The target is a virulence factor domain-containing protein from unclassified Gammaproteobacteria.

Target sequence: MAKLKIVYWNDIPGQVVVRVGRRSTRIRLPARFMRAIERASYRLKKQGKDAFFDPWHDVDQPFDGDIREQAKVLVRTLEEHYSEEVLDKLIRASGKDETRSLDS

Starting minibinder sequence: SDERYLFFYVMAAVGDNKKKGGKEGLKKALEEFKESGELRAAVEVIARAAEKDPELRKAFIEALEEVIRDMPLSEDDKEFLRSVVERLKEVSRQ

This is the structural model for those sequences.
């Protein structure tokens, strides 16, 4: 019934979402995430690919206990992991995590 | 700016569906906005971005035409969507 999710544009986080029943709370990430998505999407557009709809998807996140507190923890984790350097690398790869391509 | 953030916010709803993104994700997001009474506001946010972006404009016109055909909408909402489609088509003619 309750869900904790990260909404991604490709491997760049865009939002954290808490869904309880029919209600969703969308939690804003720092502006560098939006800017990274904008820059990576420009690169996809130059490749003739859909940058507006296809790259968006969500990933369920496991959680224990209070979902709203766990969402705050998740946001802090994303802020710590996705430095300007990490985002720059993602931007140069059109939002794709190059290490994940080795897994496929 | 607030406009960029609003566009980002609406577009992230495309990804919040359990299906993959694309036009199907957009259609599902608009259904959710209709249920919350925010359909017209969400459509206007995307439309304003589409006025500035020819690729988005083309894709959004196609999606809106599908929505008008397929979603159970009131005639007032259909008229609103048709007016948005015509507005965007006029931008393309300039």
């Amino acid at each position: 019934m309750a869900k904790l999710k990260i909404v991604y544009w490709n491997d760049i986080p865009g939002q954290v979402v808490v869904r309880v029943g029919r209600r969703s709370t969308r939690i804003r990430l720092p502006a560098r995430f939006m800017r990274a998505i904008e820059r990576a999407s420009y690169r996809l557009k130059k490749q003739g690919k859909d940058a507006f709809f296809d790259p968006w998807h969500d990933v369920d996140q496991p959680f224990d206990g209070d979902i709203r507190e766990q969402a705050k923890v998740l946001v802090r984790t994303l802020e710590e992991h996705y430095s300007e350097e990490v985002l720059d690398k993602l931007i140069r790869a059109s939002g794709k995590d190059e290490t994940r391509s080795l897994d496929s | 700016s607030d406009e960029r953030y609003l566009f980002f916010y609406v577009m992230a709803a495309v990804g919040d569906n359990k299906k993959k993104g694309g036009k199907e994700g957009l259609k599902k997001a608009l259904e959710e906005f209709k249920e919350s009474g925010e359909l017209r506001a969400a459509v206007e946010v995307i439309a304003r971005a589409a006025e500035k972006d020819p690729e988005l404009r083309k894709a959004f016109i196609e999606a809106l035409e599908e929505v008008i055909r397929d979603m159970p909408l009131s005639e007032d909402d259909k008229e609103f969507l048709r007016s948005v489609v015509e507005r965007l088509k006029e931008v393309s003619r300039q």

All structures here are computer models, and the binding outcomes are predicted from them rather than measured.

## Step 1

What does D16E/G22K do for the starting design?

It ranks better, and both swaps stay. In binder helix 1, the longer E16 keeps the salt bridges to target K5, R19 and R26 but loses D16's packing and backbone hydrogen bond. In helix 2, K22 lies against target F53, replacing a backbone hydrogen bond. Binder V14 and K18 also engage F53, so better coverage of that ring may help, though neither swap is tested alone.

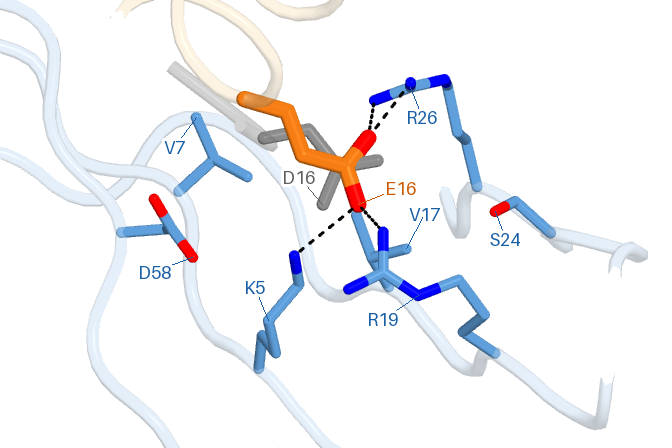
D16E, with the old side chain gray, the new one orange, and target residues including K5, R19 and R26 blue. Here and below, any dashes link polar atoms that lie close in one sampled model; the text goes by what most predictions agree on, which may be fewer bonds.

## Step 2

How does K18F fare in helix 1?

It is predicted to impair binding and is dropped. Binder K18 hydrogen-bonds to the backbone of target F53, D54 and W56. Phenylalanine still touches F53, but its side chain cannot donate those bonds, which probably explains the decline.

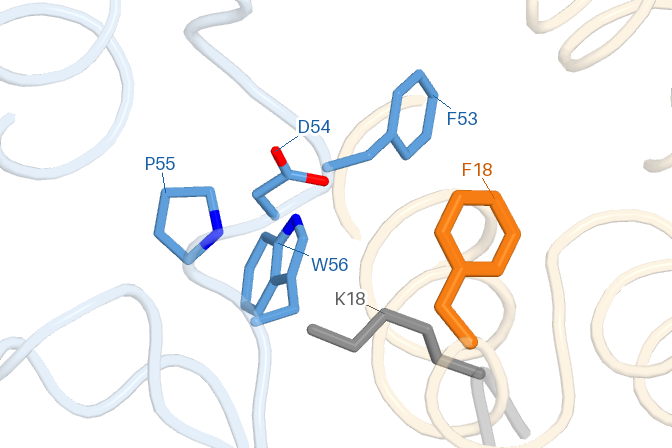
K18F beside target F53, D54 and W56.

## Step 3

What happens with V14E/K22L?

The pair ranks far worse and is discarded. Binder V14 and K22 both rest on target F53, whereas the variant cannot be placed reliably on the target. A carboxylate beside that ring may be unfavorable, but either swap could be responsible.

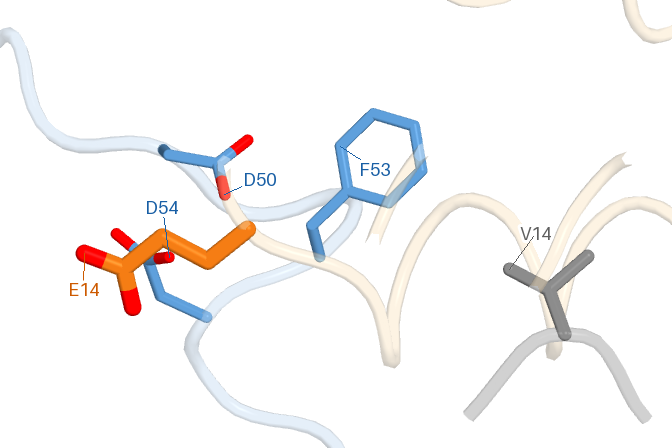
V14E overlaid on the earlier pose, near target D50, F53 and D54.

## Step 4

What does adding a hydroxyl through F8Y do?

It is predicted to improve binding and is kept. Binder Y8 retains contact with target M34 and I37, trades G14 and W56 for E38, and hydrogen-bonds to S41. Tyrosine seems to suit this target helix, where nonpolar and polar side chains sit together.

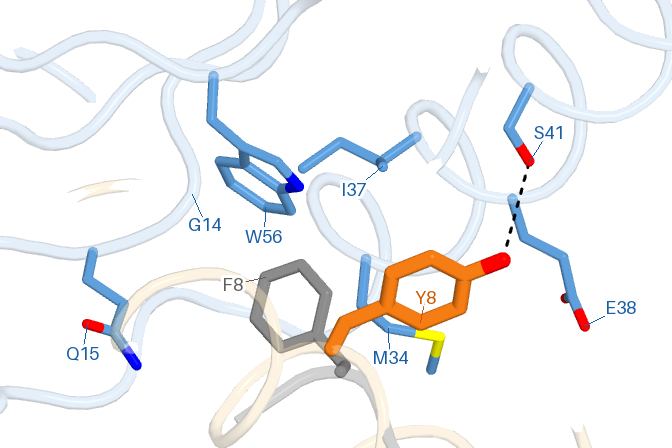
F8Y among target M34, I37, E38 and S41.

## Step 5

How does F7L/Y9F compare with the best design so far?

It ranks worse, so neither swap stays. Binder L7 loses F7's contact with target F52, while F9 keeps Q15 and R26 and adds I27 and R28. The lost aromatic contact, or binder E16's lost salt bridge to target R19, may outweigh the extra packing.

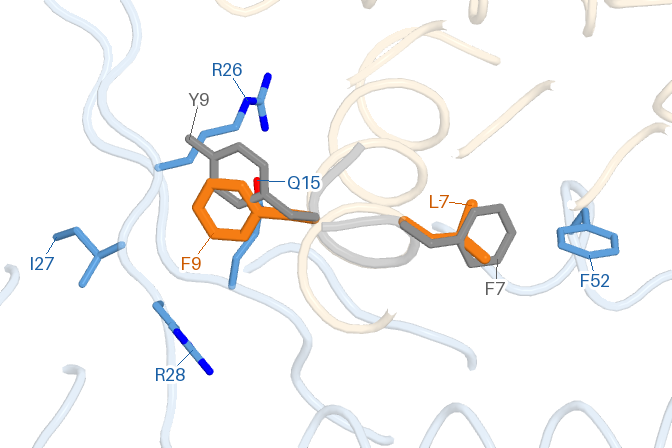
F7L/Y9F with target Q15, R26, R28 and F52.

## Step 6

What follows from Y9L/A13Q?

The design ranks far worse and is set aside. Binder Y9 lies against target Q15 and R26, and binder A13 grazes R26, but neither replacement holds a lasting contact. The binder shifts, suggesting that this stretch of helix 1 helps position it.

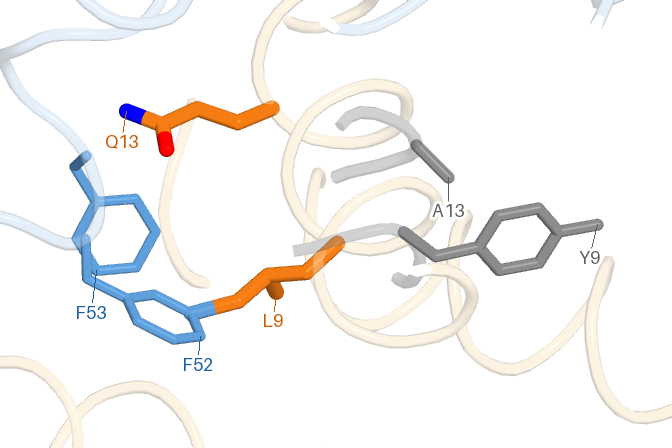
Y9L/A13Q with the old binder overlaid on the new pose, showing target F52 and F53.

## Step 7

Where does Y5T/K22I rank?

It ranks far worse and is rejected. The short binder T5 loses Y5's contact with target R28, while I22 still touches target F53. Binder Y9 and A12 also lose interactions with target Q15, so helix 1 may be less well seated.

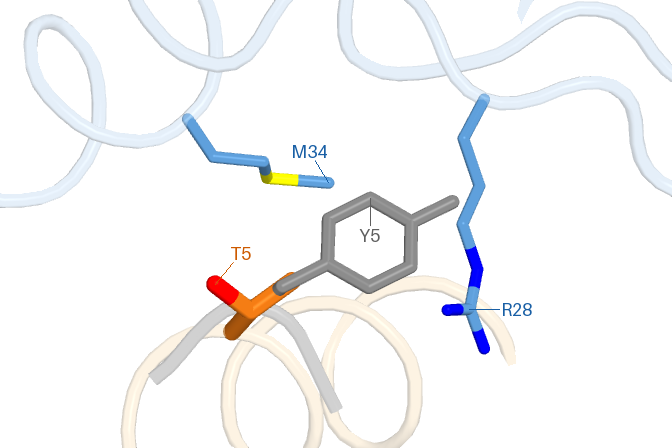
Y5T near target R28 and M34.

## Step 8

What is the effect of Y9S/E32L?

The pair is predicted to impair binding and is dropped. Binder S9 only brushes target Q15 and no longer reaches R26. In helix 2, L32 touches target R26 but cannot replace E32's salt bridge. Both changes plausibly leave that arginine with poorer partners.

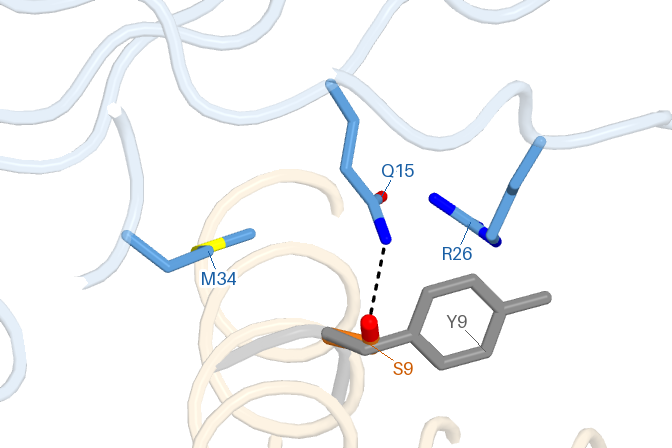
Y9S near target Q15, R26 and M34.

## Step 9

How does the design respond to F7Y/G25A?

It ranks better, and both swaps carry forward. Binder Y7 retains only a light contact with target F52, but K22 now reaches that ring, and A25 adds a methyl against target F53. This packing from helix 2 may offset binder L26's lost contact with F53 and binder Y8's lost hydrogen bond to target S41.

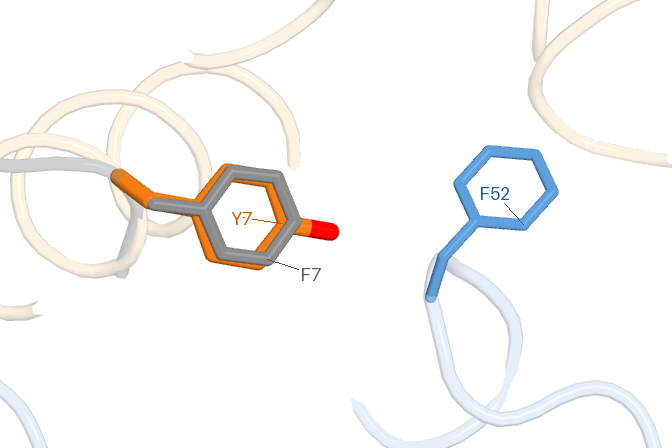
F7Y beside target F52.

## Step 10

What comes of Y7F/K19G?

The result ranks worse and is not kept. Binder F7 settles back onto target F52, but binder K22 loses that ring and A25 loses target F53. Binder position 19 has no lasting target contact before or after.

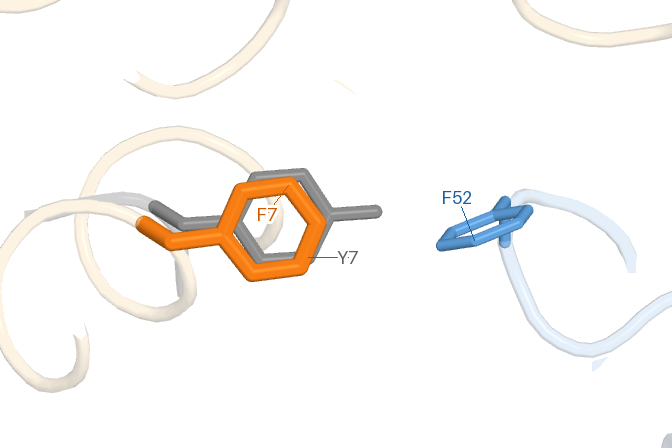
Y7F beside target F52.

## Step 11

And K19G alone?

It is predicted to impair binding greatly, so binder K19 stays. Binder K22 again loses target F52, but the contacts explain little, since neither K19 nor G19 engages the target. Flexible glycine may destabilize helix 1.

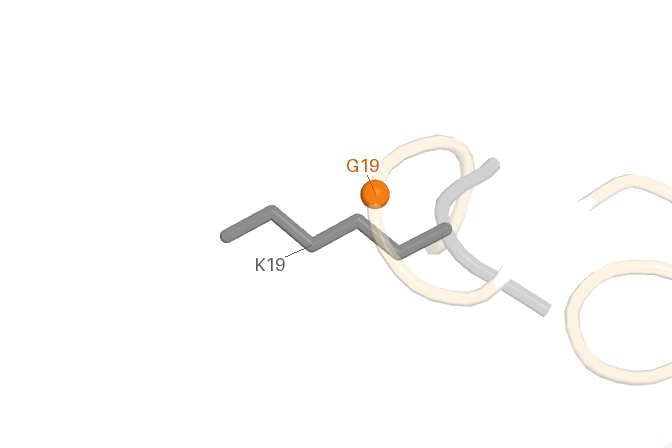
K19G, with no target residue close enough to draw.

## Step 12

How does E3D/N17F fare?

It ranks about the same and is not adopted. Binder position 3 makes no stable target contact either way. Binder F17 gains packing against target R19, and binder Y8 regains its bond to target S41, yet these additions bring no net advantage.

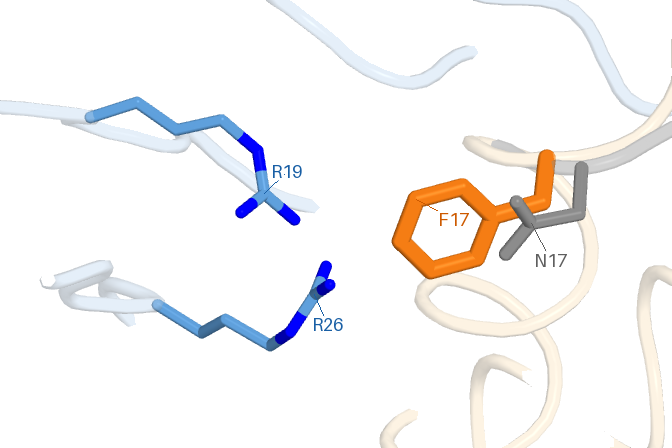
N17F near target R19 and R26.

## Step 13

What about N17F/K28E?

This pairing ranks far worse and is discarded. Binder E28 forms a new salt bridge with target R19, while F17 finds no regular partner. The pose shifts and binder E16 loses its own bridge to R19, so the added acid may compete for that arginine.

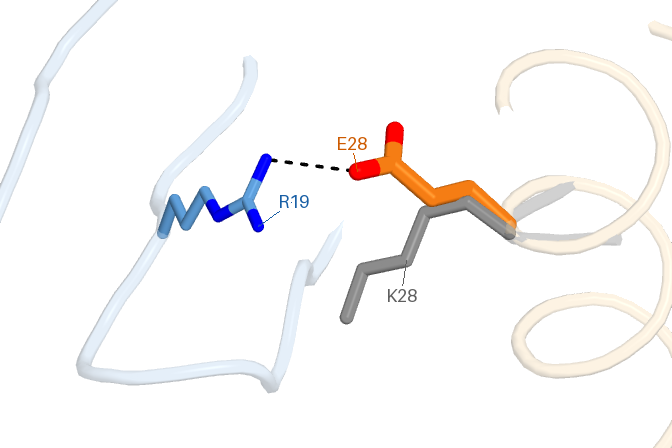
K28E near target R19, with the old binder overlaid on the new pose.

## Step 14

What does A13D do in helix 1?

It is predicted to impair binding sharply and is rejected. Where alanine only grazes target R26, aspartate forms a salt bridge with it and hydrogen-bonds to target Q15. However, binder Y9 loses R26 and binder E16 loses target R19. The new interactions apparently disrupt more useful ones.

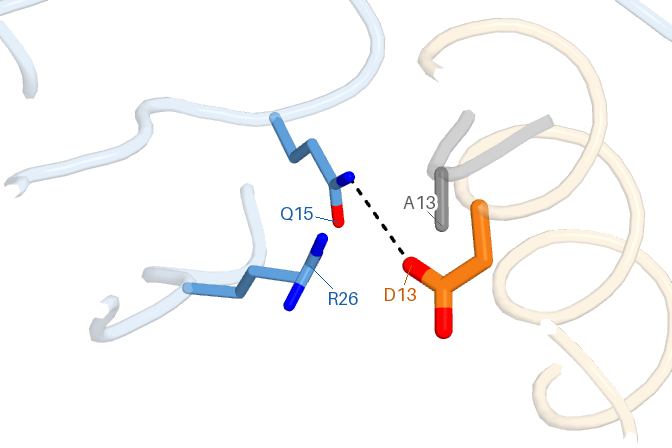
A13D with target Q15 and R26.

## Step 15

How does K22M/E32P perform in helix 2?

It ranks far worse, and neither swap stays. Binder M22 keeps target F53 but loses F52, and P32 gives up the salt bridge to target R26. Proline lacks a backbone amide hydrogen and may also distort the helix.

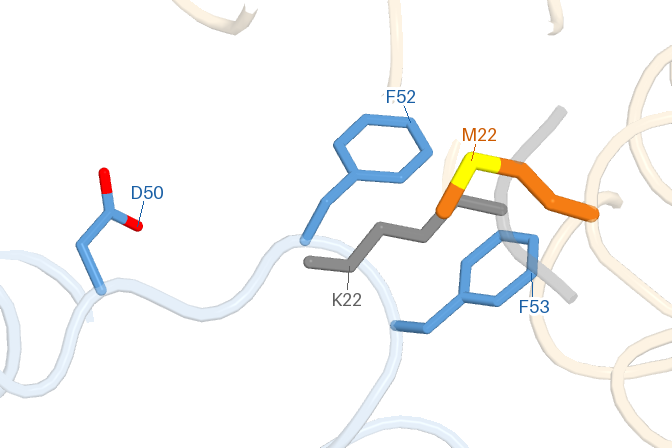
K22M near target D50, F52 and F53.

## Step 16

Where does N17F/K34Y land?

It ranks better and becomes the best design so far. Binder F17 only skims target R19 and R26, and binder Y34 has no stable target contact, so the benefit may be indirect. Binder Y5, Y8 and Y9 gain interactions with target R35, S41 and Q15, respectively. Given its mixed showing, N17F cannot take the credit alone.

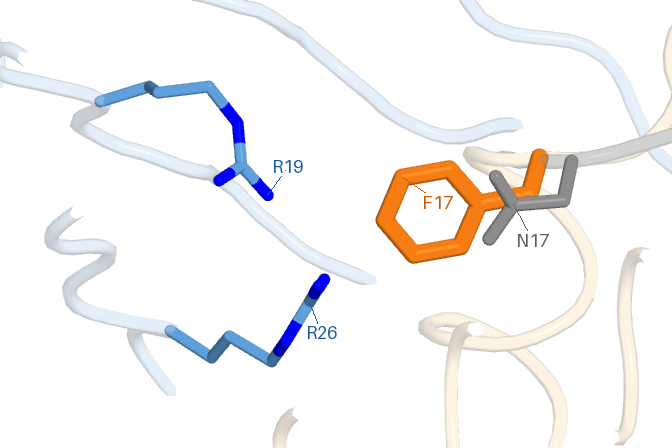
N17F beside target R19 and R26.

## Step 17

What results from Y8F/K18P?

A large impairment of binding is predicted, with no dependable bound arrangement, and the pair is dropped. The swaps remove the hydroxyl that bonds to target S41 and the amine that bonds to the backbone of target D54 and W56. Proline may additionally disrupt helix 1.

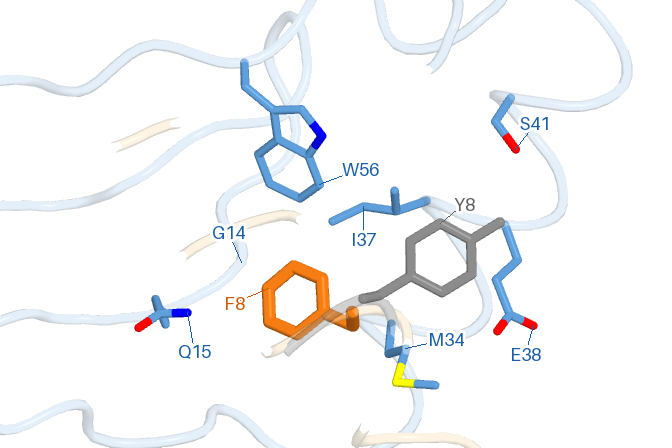
Y8F among target M34, I37, E38 and S41.

## Step 18

How does Y9F/A12Q turn out?

It ranks far worse, yields no reliable complex and is rejected. Binder F9 lacks the hydroxyl that bonds to target R26's backbone. Binder A12 fits against target Q15 and W56, where glutamine may be too bulky.

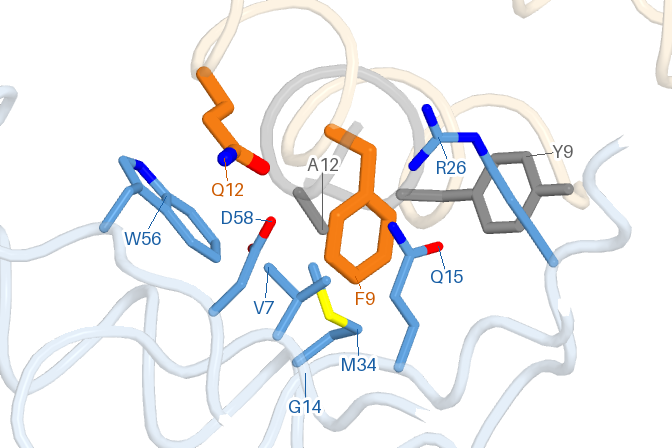
Y9F/A12Q near target Q15, R26 and W56.

## Step 19

What does Y8V/K22T change?

The design ranks far worse and is not retained. Binder V8 still touches target M34 and I37 but misses E38 and S41. Binder T22 loses K22's salt bridge to target D50 and its contact with F52, and hardly reaches F53. Both replacements seem too short, and their branching is generally unfavorable in helices.

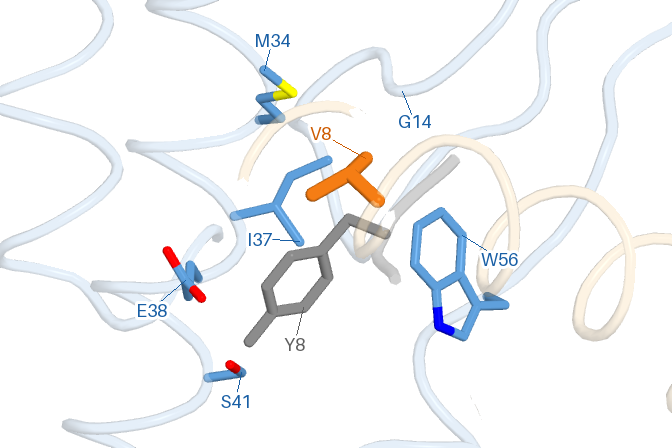
Y8V among target M34, I37, E38 and S41.

## The resulting design

The best design overall comes from step 16. It carries F7Y/F8Y/D16E/N17F/G22K/G25A/K34Y and ranks far better than the start, with a confidently predicted interface.

Final sequence: SDERYLYYYVMAAVGEFKKKGKKEALKKALEEFYESGELRAAVEVIARAAEKDPELRKAFIEALEEVIRDMPLSEDDKEFLRSVVERLKEVSRQ

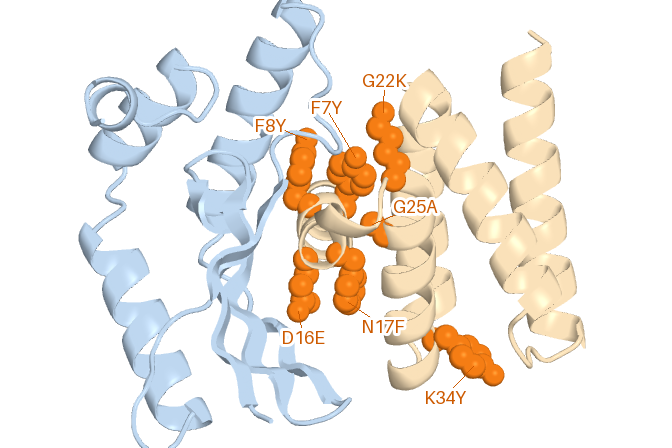
The final complex, with the target pale blue, the binder pale orange and the changed side chains as orange spheres.

## What this target wants

The predictions favor aromatic side chains at binder positions 5, 8 and 9. Y5 and Y8 cover the target helix around M34, while Y9 meets target Q15 and R26. Small alanines appear to suit binder positions 12 and 13, and acidic E16 and E32 complement the target's basic patch of K5, R19 and R26.

Around the target loop bearing F52 and F53, the models favor nonpolar binder V14, A25 and L56 alongside K18 and K22. These lysines offer both a hydrocarbon stretch for packing and an amine for the target's backbone or D50.

The predictions argue against phenylalanine at binder position 18, glycine at 19 and aspartate at 13. Paired swaps also caution, less conclusively, against helical prolines, smaller residues at 5, 8 or 9, added bulk at 12, acids at 14 or 28, and replacing K22. A new contact appears worthwhile only when the rest of the interface accommodates it.